# Minibinder mutations against a DUF469 family protein

Target, a gammaproteobacterial DUF469 family protein: MANPKMKRRLRKKLYLDDFAVLGFDFSCEIDSNSELDVDGFFDGLIQLIESRNLLIGGVGTETEFSGFITSNERYSSATDEDREALKSWFDSVKGLDNIKVEPLCDAHYGY

Starting minibinder, 81 residues: QEELDLPIKSEKRRKKFIFITLEDNTGEIFYAIGIKPEYYPSEDDEIGENERIVYIRFEKKAEELFKKNGLSVKQLEKILQ

Backbone model:
């Protein structure tokens, strides 16, 4: 028989259920025919991330860029509104193709 | 004589985040963005857990990208721990 008291404390330690943190993956391709202003692109991206109190980590090449985003606050999650804001911002950037903003997933466990 | 780390082509620092551009020995350009090292908590500290999660996810993506391109992630780890 499970002990409910131990389950809550363990859930918190393991970021489960009530304490889950959600985030999302994103990816895009960089059109080789574009003259994307990379400095301006990342400045705008960072500004958006900071304005929504989020965190980001990502990597790319000259042709692709991908990353992961979650909340800047402990036990807080990224939201679908955050996903929509990111998608809209990427759509406004000239020179990006195949933009994907994935559904929210468990930031700790990846599903 | 020994292989050198990829030279950093440029580095941009903002409030909490750092963005870098790297160039390999064939002239190919790579990008990375992440949280500045001074904002990472210690592993024993509950504060900043989301920062640690973001770093782990970033590291996985970097390994996959560099493996796909036949490169090592060692320099990125040094910069973006």

The site spanned the target's helix from Val38 to Glu50, its glycine-rich strand from Leu54 to Thr61, and neighbouring strands and loops. All structures and effects on binding came from computation, with no experiment behind them. Each design mutated the best binder so far, called the parent sequence.

## Design 1: Ile29Pro, Tyr31Gln

This variant was predicted to bind far less avidly than the parent sequence, and no reliable pose emerged. In the binder's third strand, Ile29 had touched target Glu62, while Tyr31 had packed against target Val38, Phe42 and Thr61 and made a backbone hydrogen bond to Gly60. Proline may have distorted the strand, and glutamine offered no ring for packing.

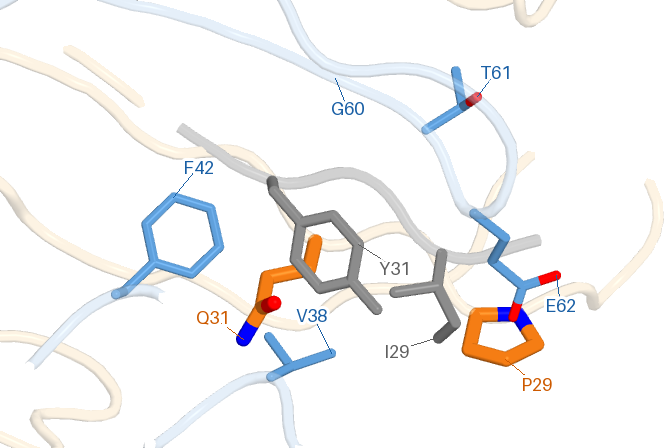
Ile29Pro and Tyr31Gln overlaid on the parent pose near Val38, Phe42 and Glu62, with old side chains gray, new ones orange and target residues blue. Dashes in these pictures mark polar contacts in a single prediction; a bond that most other predictions lack is treated as absent in the text.

## Design 2: Lys12His, Tyr31Asn, Leu65Ser

These mutations were a large predicted loss for binding, leaving the pose uncertain. Besides the tyrosine ring, they removed the first-strand Lys12 salt bridge to target Asp39 and the helical Leu65 side chain that covered target Val59 to Thr61.

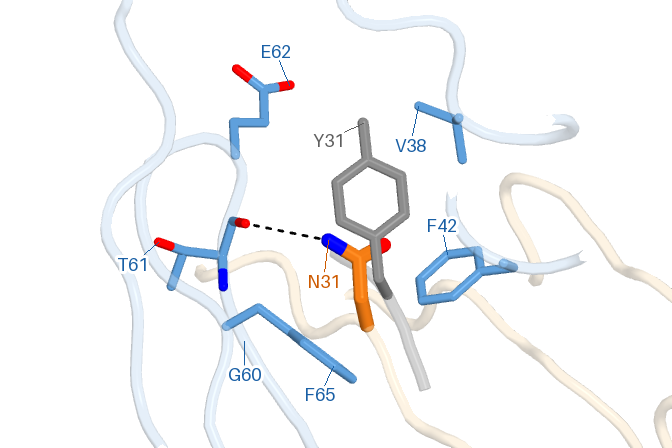
Tyr31Asn beside target Val38, Phe42 and Thr61.

## Design 3: Lys16Glu, Asn50Gln, Leu65Asp

Binding-wise, the variant was computed to be severely impaired, with no dependable pose. Binder loop residue Lys16 had hydrogen-bonded to target Asn72, and helical Asn50 to the target backbone at Ser71 and Glu73. Aspartate at 65 probably suited the uncharged strand surface poorly.

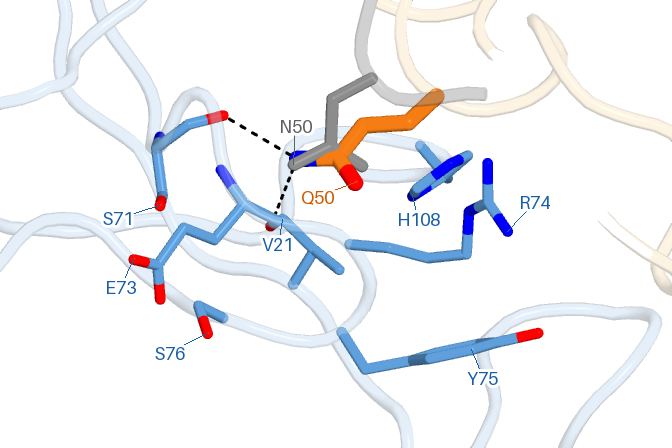
Asn50Gln near target Ser71, Glu73 and Arg74.

## Design 4: Ala32Glu, Arg57Lys

Predicted binding worsened sharply, and the binder could not be placed confidently. Third-strand Ala32 had grazed target Gly58 and Val59, where glutamate may have lacked room. Lysine kept the charge of helical Arg57, which had paired with target Asp25, but offered fewer hydrogen-bond donors.

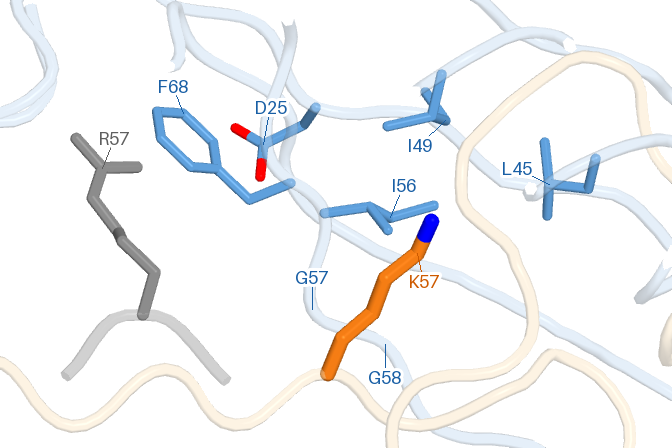
Arg57Lys overlaid on the parent pose near target Asp25 and Phe68.

## Design 5: Tyr31His, Ile33Val, Phe58Asn

The variant was predicted to bind less avidly than the parent sequence. His31 still packed on target Phe42 but lost Val38 and Thr61, third-strand Val33 fell short of target Ile56, and helical Asn58 no longer covered target Gly57 to Val59. Both strand residues kept their backbone hydrogen bonds, suggesting that thinner packing was the cost.

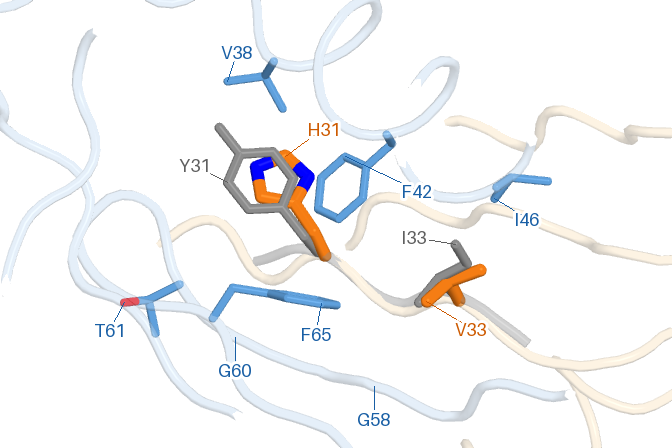
Tyr31His and Ile33Val beside target Val38, Phe42 and Ile46.

## Design 6: Glu49Tyr, Asn50Glu, Arg57Gln

This trio on the binder's helix was a modelled loss for binding. Tyr49 extended its contacts from target Tyr15 to Lys13 and Leu14. However, binder Glu50 exchanged hydrogen bonds to the target backbone for contact with Arg74, and Gln57 lost its links to target Asp25 and Asp106.

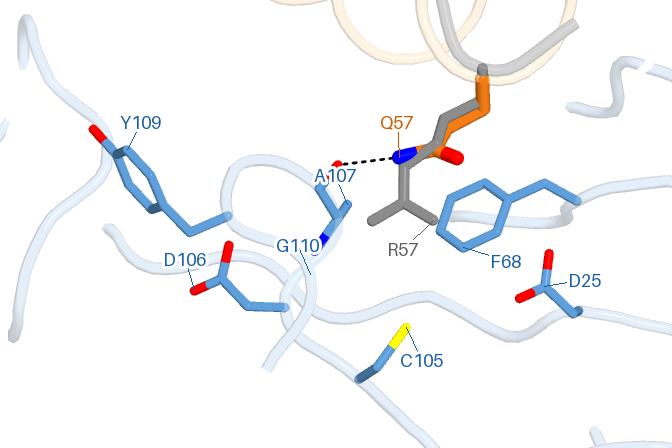
Arg57Gln near target Asp25, Phe68 and Ala107.

## Design 7: Phe19Leu, Phe58Ser, Ala62Ser

Binding-wise, the prediction was essentially unchanged, and the parent sequence stayed. Second-strand Leu19 kept target Phe42 but lost Val38. Ser58 touched only target Gly57, while nearby Ser62 picked up Val59. Neither binder phenylalanine appeared indispensable in this combination.

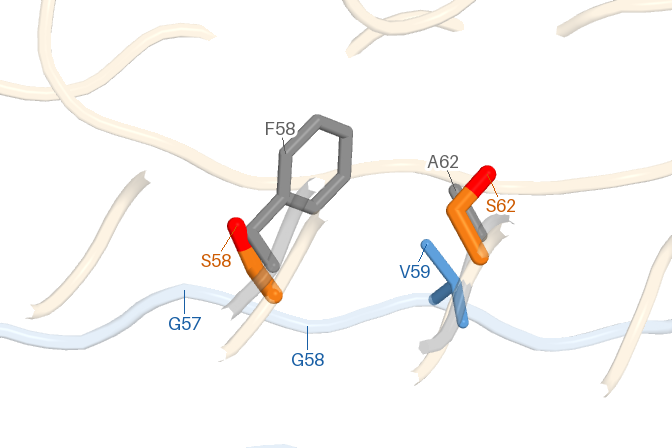
Phe58Ser and Ala62Ser along target Gly57 to Val59.

## Design 8: Lys12Arg, Phe19Ile, Ile33Leu

Predicted binding improved, and this became the parent sequence. Arg12 bridged to target Asp43 as well as Asp39, plausibly through its broader charged group. Ile19 traded target Val38 for Ile46 while keeping Phe42, and Leu33 retained target Ile46, Ile56 and Phe65. No single mutation could be credited.

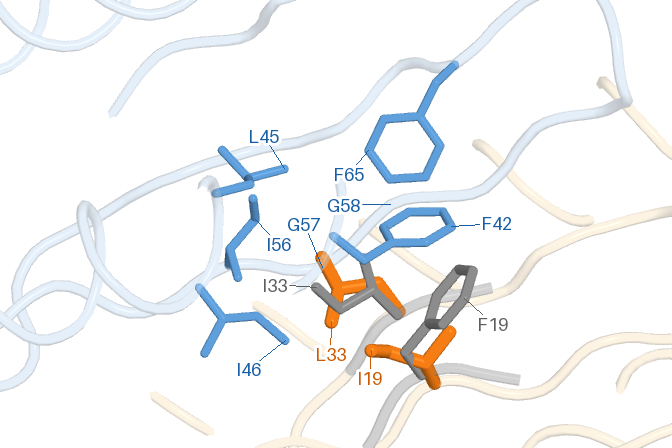
Phe19Ile and Ile33Leu against target Phe42, Ile46 and Ile56.

## Design 9: Arg14Glu, Tyr31Gly, Glu46Phe

The variant was expected to bind much less avidly than the parent sequence and had no reliable pose. First-strand Arg14 had paired with target Asp43, which glutamate would likely repel, and glycine erased Tyr31's side-chain packing. Binder loop residue Glu46 had only brushed target Arg74.

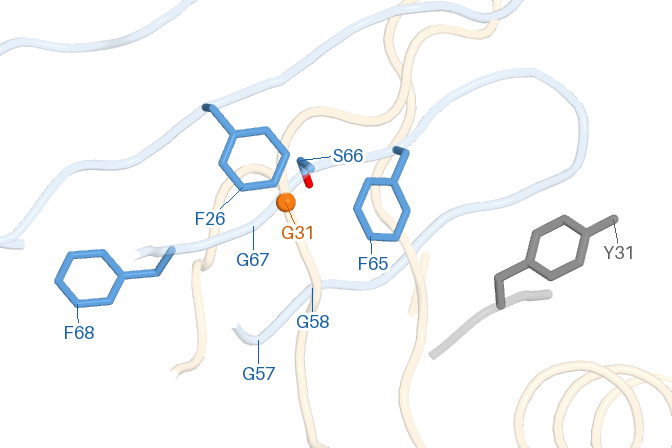
Tyr31Gly overlaid on the parent pose, with target Gly57, Gly58 and Phe65.

## Design 10: Phe30Thr, Asn50Leu, Arg57Ile

These mutations were a computed loss for binding. Third-strand Thr30 lost the phenylalanine's contact with target Thr61. Leu50 packed on target Leu55, and Ile57 on target Phe68 and Tyr111, but neither side chain could form hydrogen bonds, so packing may have been a poor substitute.

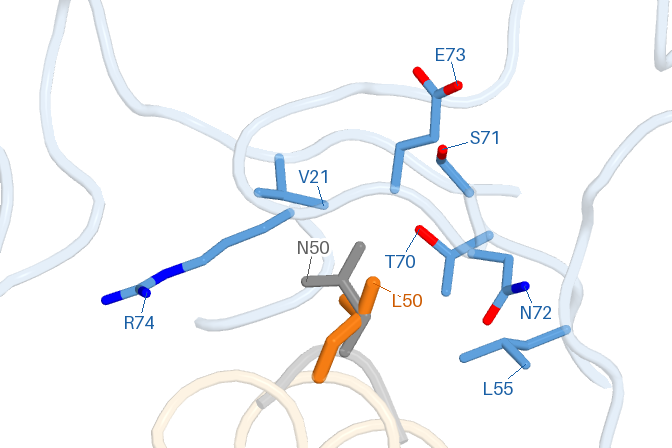
Asn50Leu near target Leu55, Ser71 and Glu73.

## Design 11: Arg12Leu, Lys16Gly, Phe17Trp

Binding-wise, the variant was predicted to be heavily impaired. Leu12 and Gly16 made no lasting contact, forfeiting the target aspartates and Asn72. Second-strand Phe17 had nestled among target Ile46, Ile49, Leu55 and Ile56. Tryptophan, perhaps too bulky, lost Ile49 and Leu55, though it hydrogen-bonded to target Glu50.

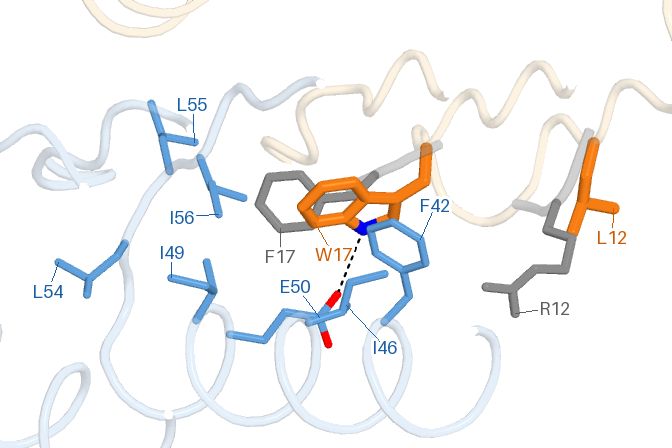
Phe17Trp and Arg12Leu, with target Ile46, Ile49 and Ile56.

## Design 12: Lys15Gly, Arg57His

Modelled binding improved, and both mutations were carried forward. Binder loop position 15 only skimmed target Glu50 before and after. His57 kept target Phe68 and the hydrogen bond to Ala107's backbone but gave up the Asp25 salt bridge, which was evidently dispensable. The contacts did not explain the gain.

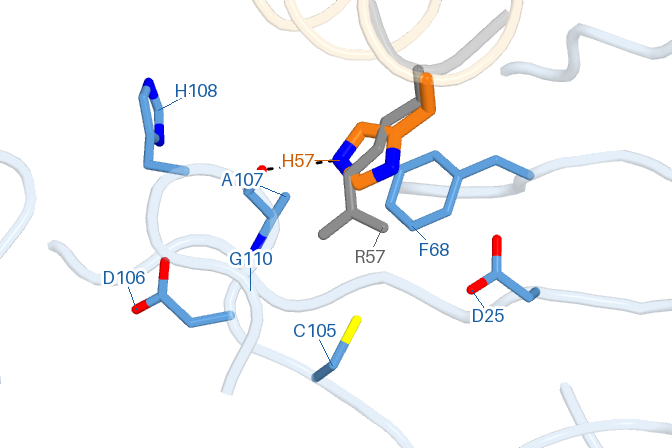
Arg57His near target Asp25, Phe68 and Ala107.

## Design 13: Leu33Glu, Glu51Asp

This variant was predicted to bind far less avidly than the parent sequence, with no credible pose. Glutamate put a charge where Leu33 had met target Ile46, Ile56 and Phe65, probably a costly burial. Aspartate shortened helical Glu51, which had rested on target Leu55.

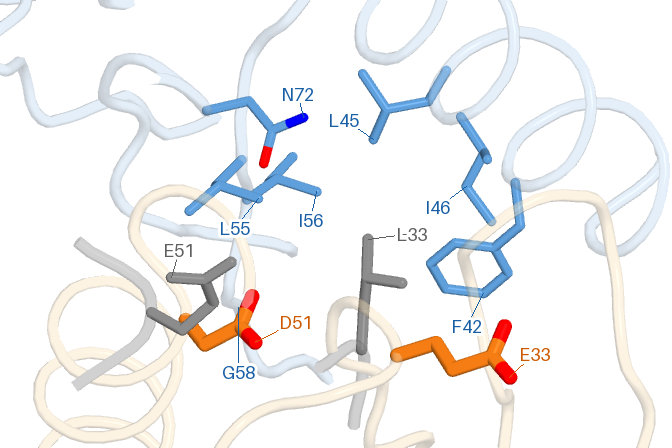
Leu33Glu and Glu51Asp overlaid on the parent pose near target Ile46, Leu55 and Ile56.

## Design 14: Leu33Gln, Glu51Asp

The pair was a large predicted loss for binding. The pose shifted, and neither new residue held a target contact. Neutral glutamine thus gave no rescue, consistent with position 33 needing a hydrophobic side chain, although the shared Glu51Asp could also have been responsible.

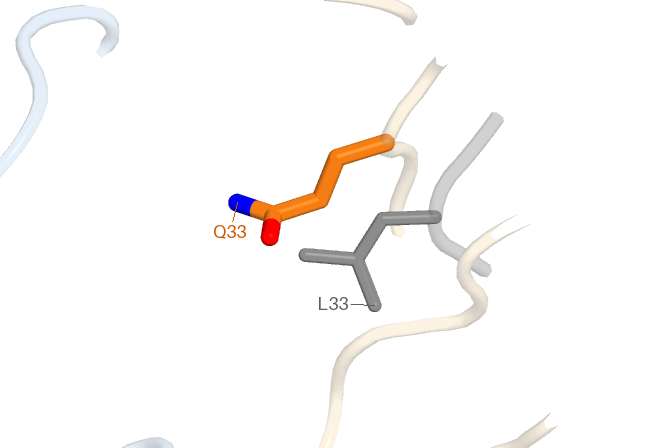
Leu33Gln, with the old binder overlaid on the new pose.

## Design 15: Arg14Val, Pro37Ile, Glu38Phe

Binding-wise, the variant was computed to be improved, and it replaced the parent sequence. Val14 kept target Ile46 but dropped the salt bridge to Asp43, which Arg12 still engaged. Binder loop positions 37 and 38 stayed clear of the target. Arg12 gained a hydrogen bond to target Asp39's backbone and Leu33 reached target Phe42, hinting at closer seating.

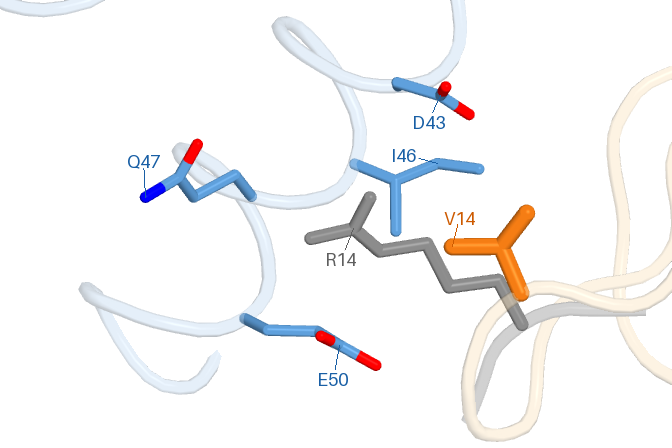
Arg14Val beside target Asp43 and Ile46.

## Design 16: Phe30Glu, Ala32Lys, Lys61Gln

Predicted binding worsened greatly, and no pose was trustworthy. Helical Lys61 had paired with target Asp25 and packed on Gly67 and Phe68, and glutamine removed its charge. The other mutations placed charges beside the target's uncharged strand, a likely mismatch.

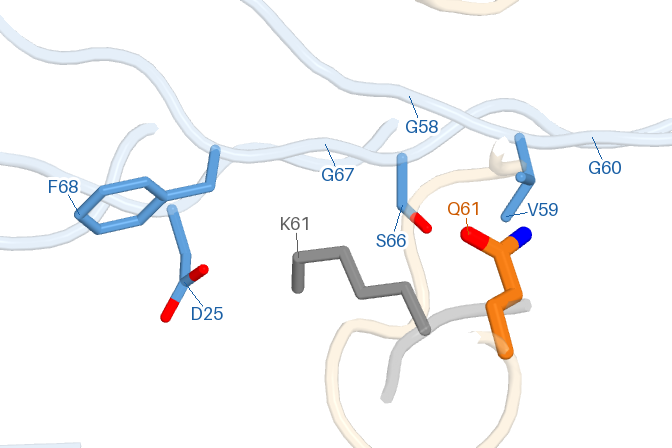
Lys61Gln overlaid on the parent pose near target Asp25, Gly67 and Phe68.

## Design 17: Tyr31Trp, Phe58Gln, Asn69Asp

The variant was expected to bind much less avidly than the parent sequence. Yet Trp31 retained the tyrosine's partners, Gln58 hydrogen-bonded to target Gly58's backbone while losing Val59, and helical Asp69 lost only a glancing contact with target Thr61. These small changes did not account for the drop.

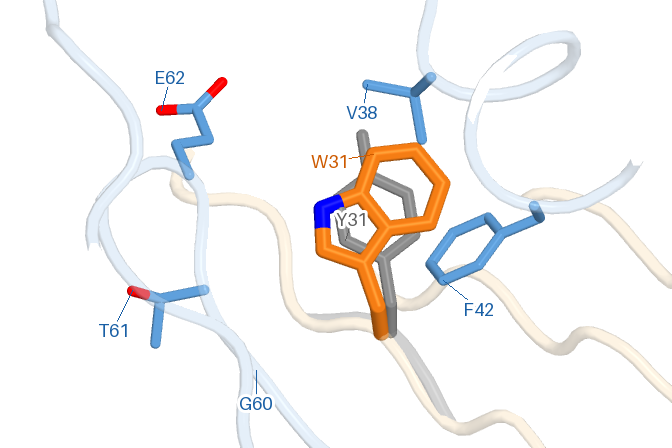
Tyr31Trp against target Val38, Phe42 and Thr61.

## Design 18: Phe17Tyr, Ile56Arg

The pair was about binding-neutral in the model and was not kept. Tyr17 gained a hydrogen bond to target Ile56's backbone but lost Ile49 and Leu55, possibly an even trade. On the binder's helix, Arg56 lost the isoleucine's contact with target Tyr111.

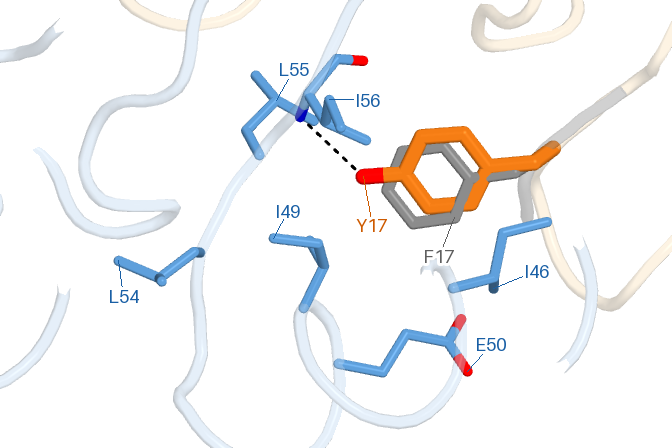
Phe17Tyr among target Ile46, Ile49 and Ile56.

## Final sequence

Design 15 was the best overall: QEELDLPIKSERRVGKFIIITLEDNTGEIFYALGIKIFYYPSEDDEIGENERIVYIHFEKKAEELFKKNGLSVKQLEKILQ

It combined the mutations of designs 8, 12 and 15, had a confidently modelled interface, and was predicted to bind far better than the starting minibinder.

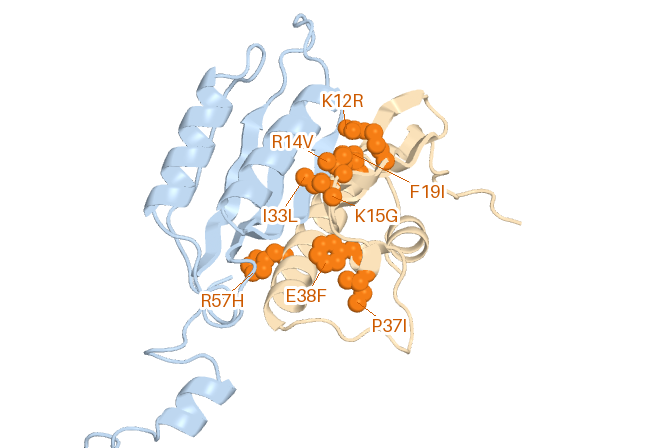
The final complex, with the target pale blue, the binder pale orange and side chains differing from the start as orange spheres.

## What the predictions favored

The predictions favored a binder strand paired through Tyr31 and Leu33 with the backbone of target Gly60 and Gly58. Tyr31, Leu33, Ile19 and Phe17 covered the hydrophobic patch around target Val38, Phe42, Ile46 and Ile56, while binder Leu65 lay over the target strand.

Around that core, the preferred polar partners were Arg12 for target Asp39 and Asp43, Lys61 for Asp25, Lys16 for Asn72 and Asn50 for the Ser71 and Glu73 backbone. Binder positions 14 and 57 did well with valine and histidine, without salt bridges.

Every design that replaced Tyr31 or Asn50, charged position 32, or made position 33 or 65 polar fared worse. Because mutations always came in groups, these are changes to avoid on circumstantial evidence.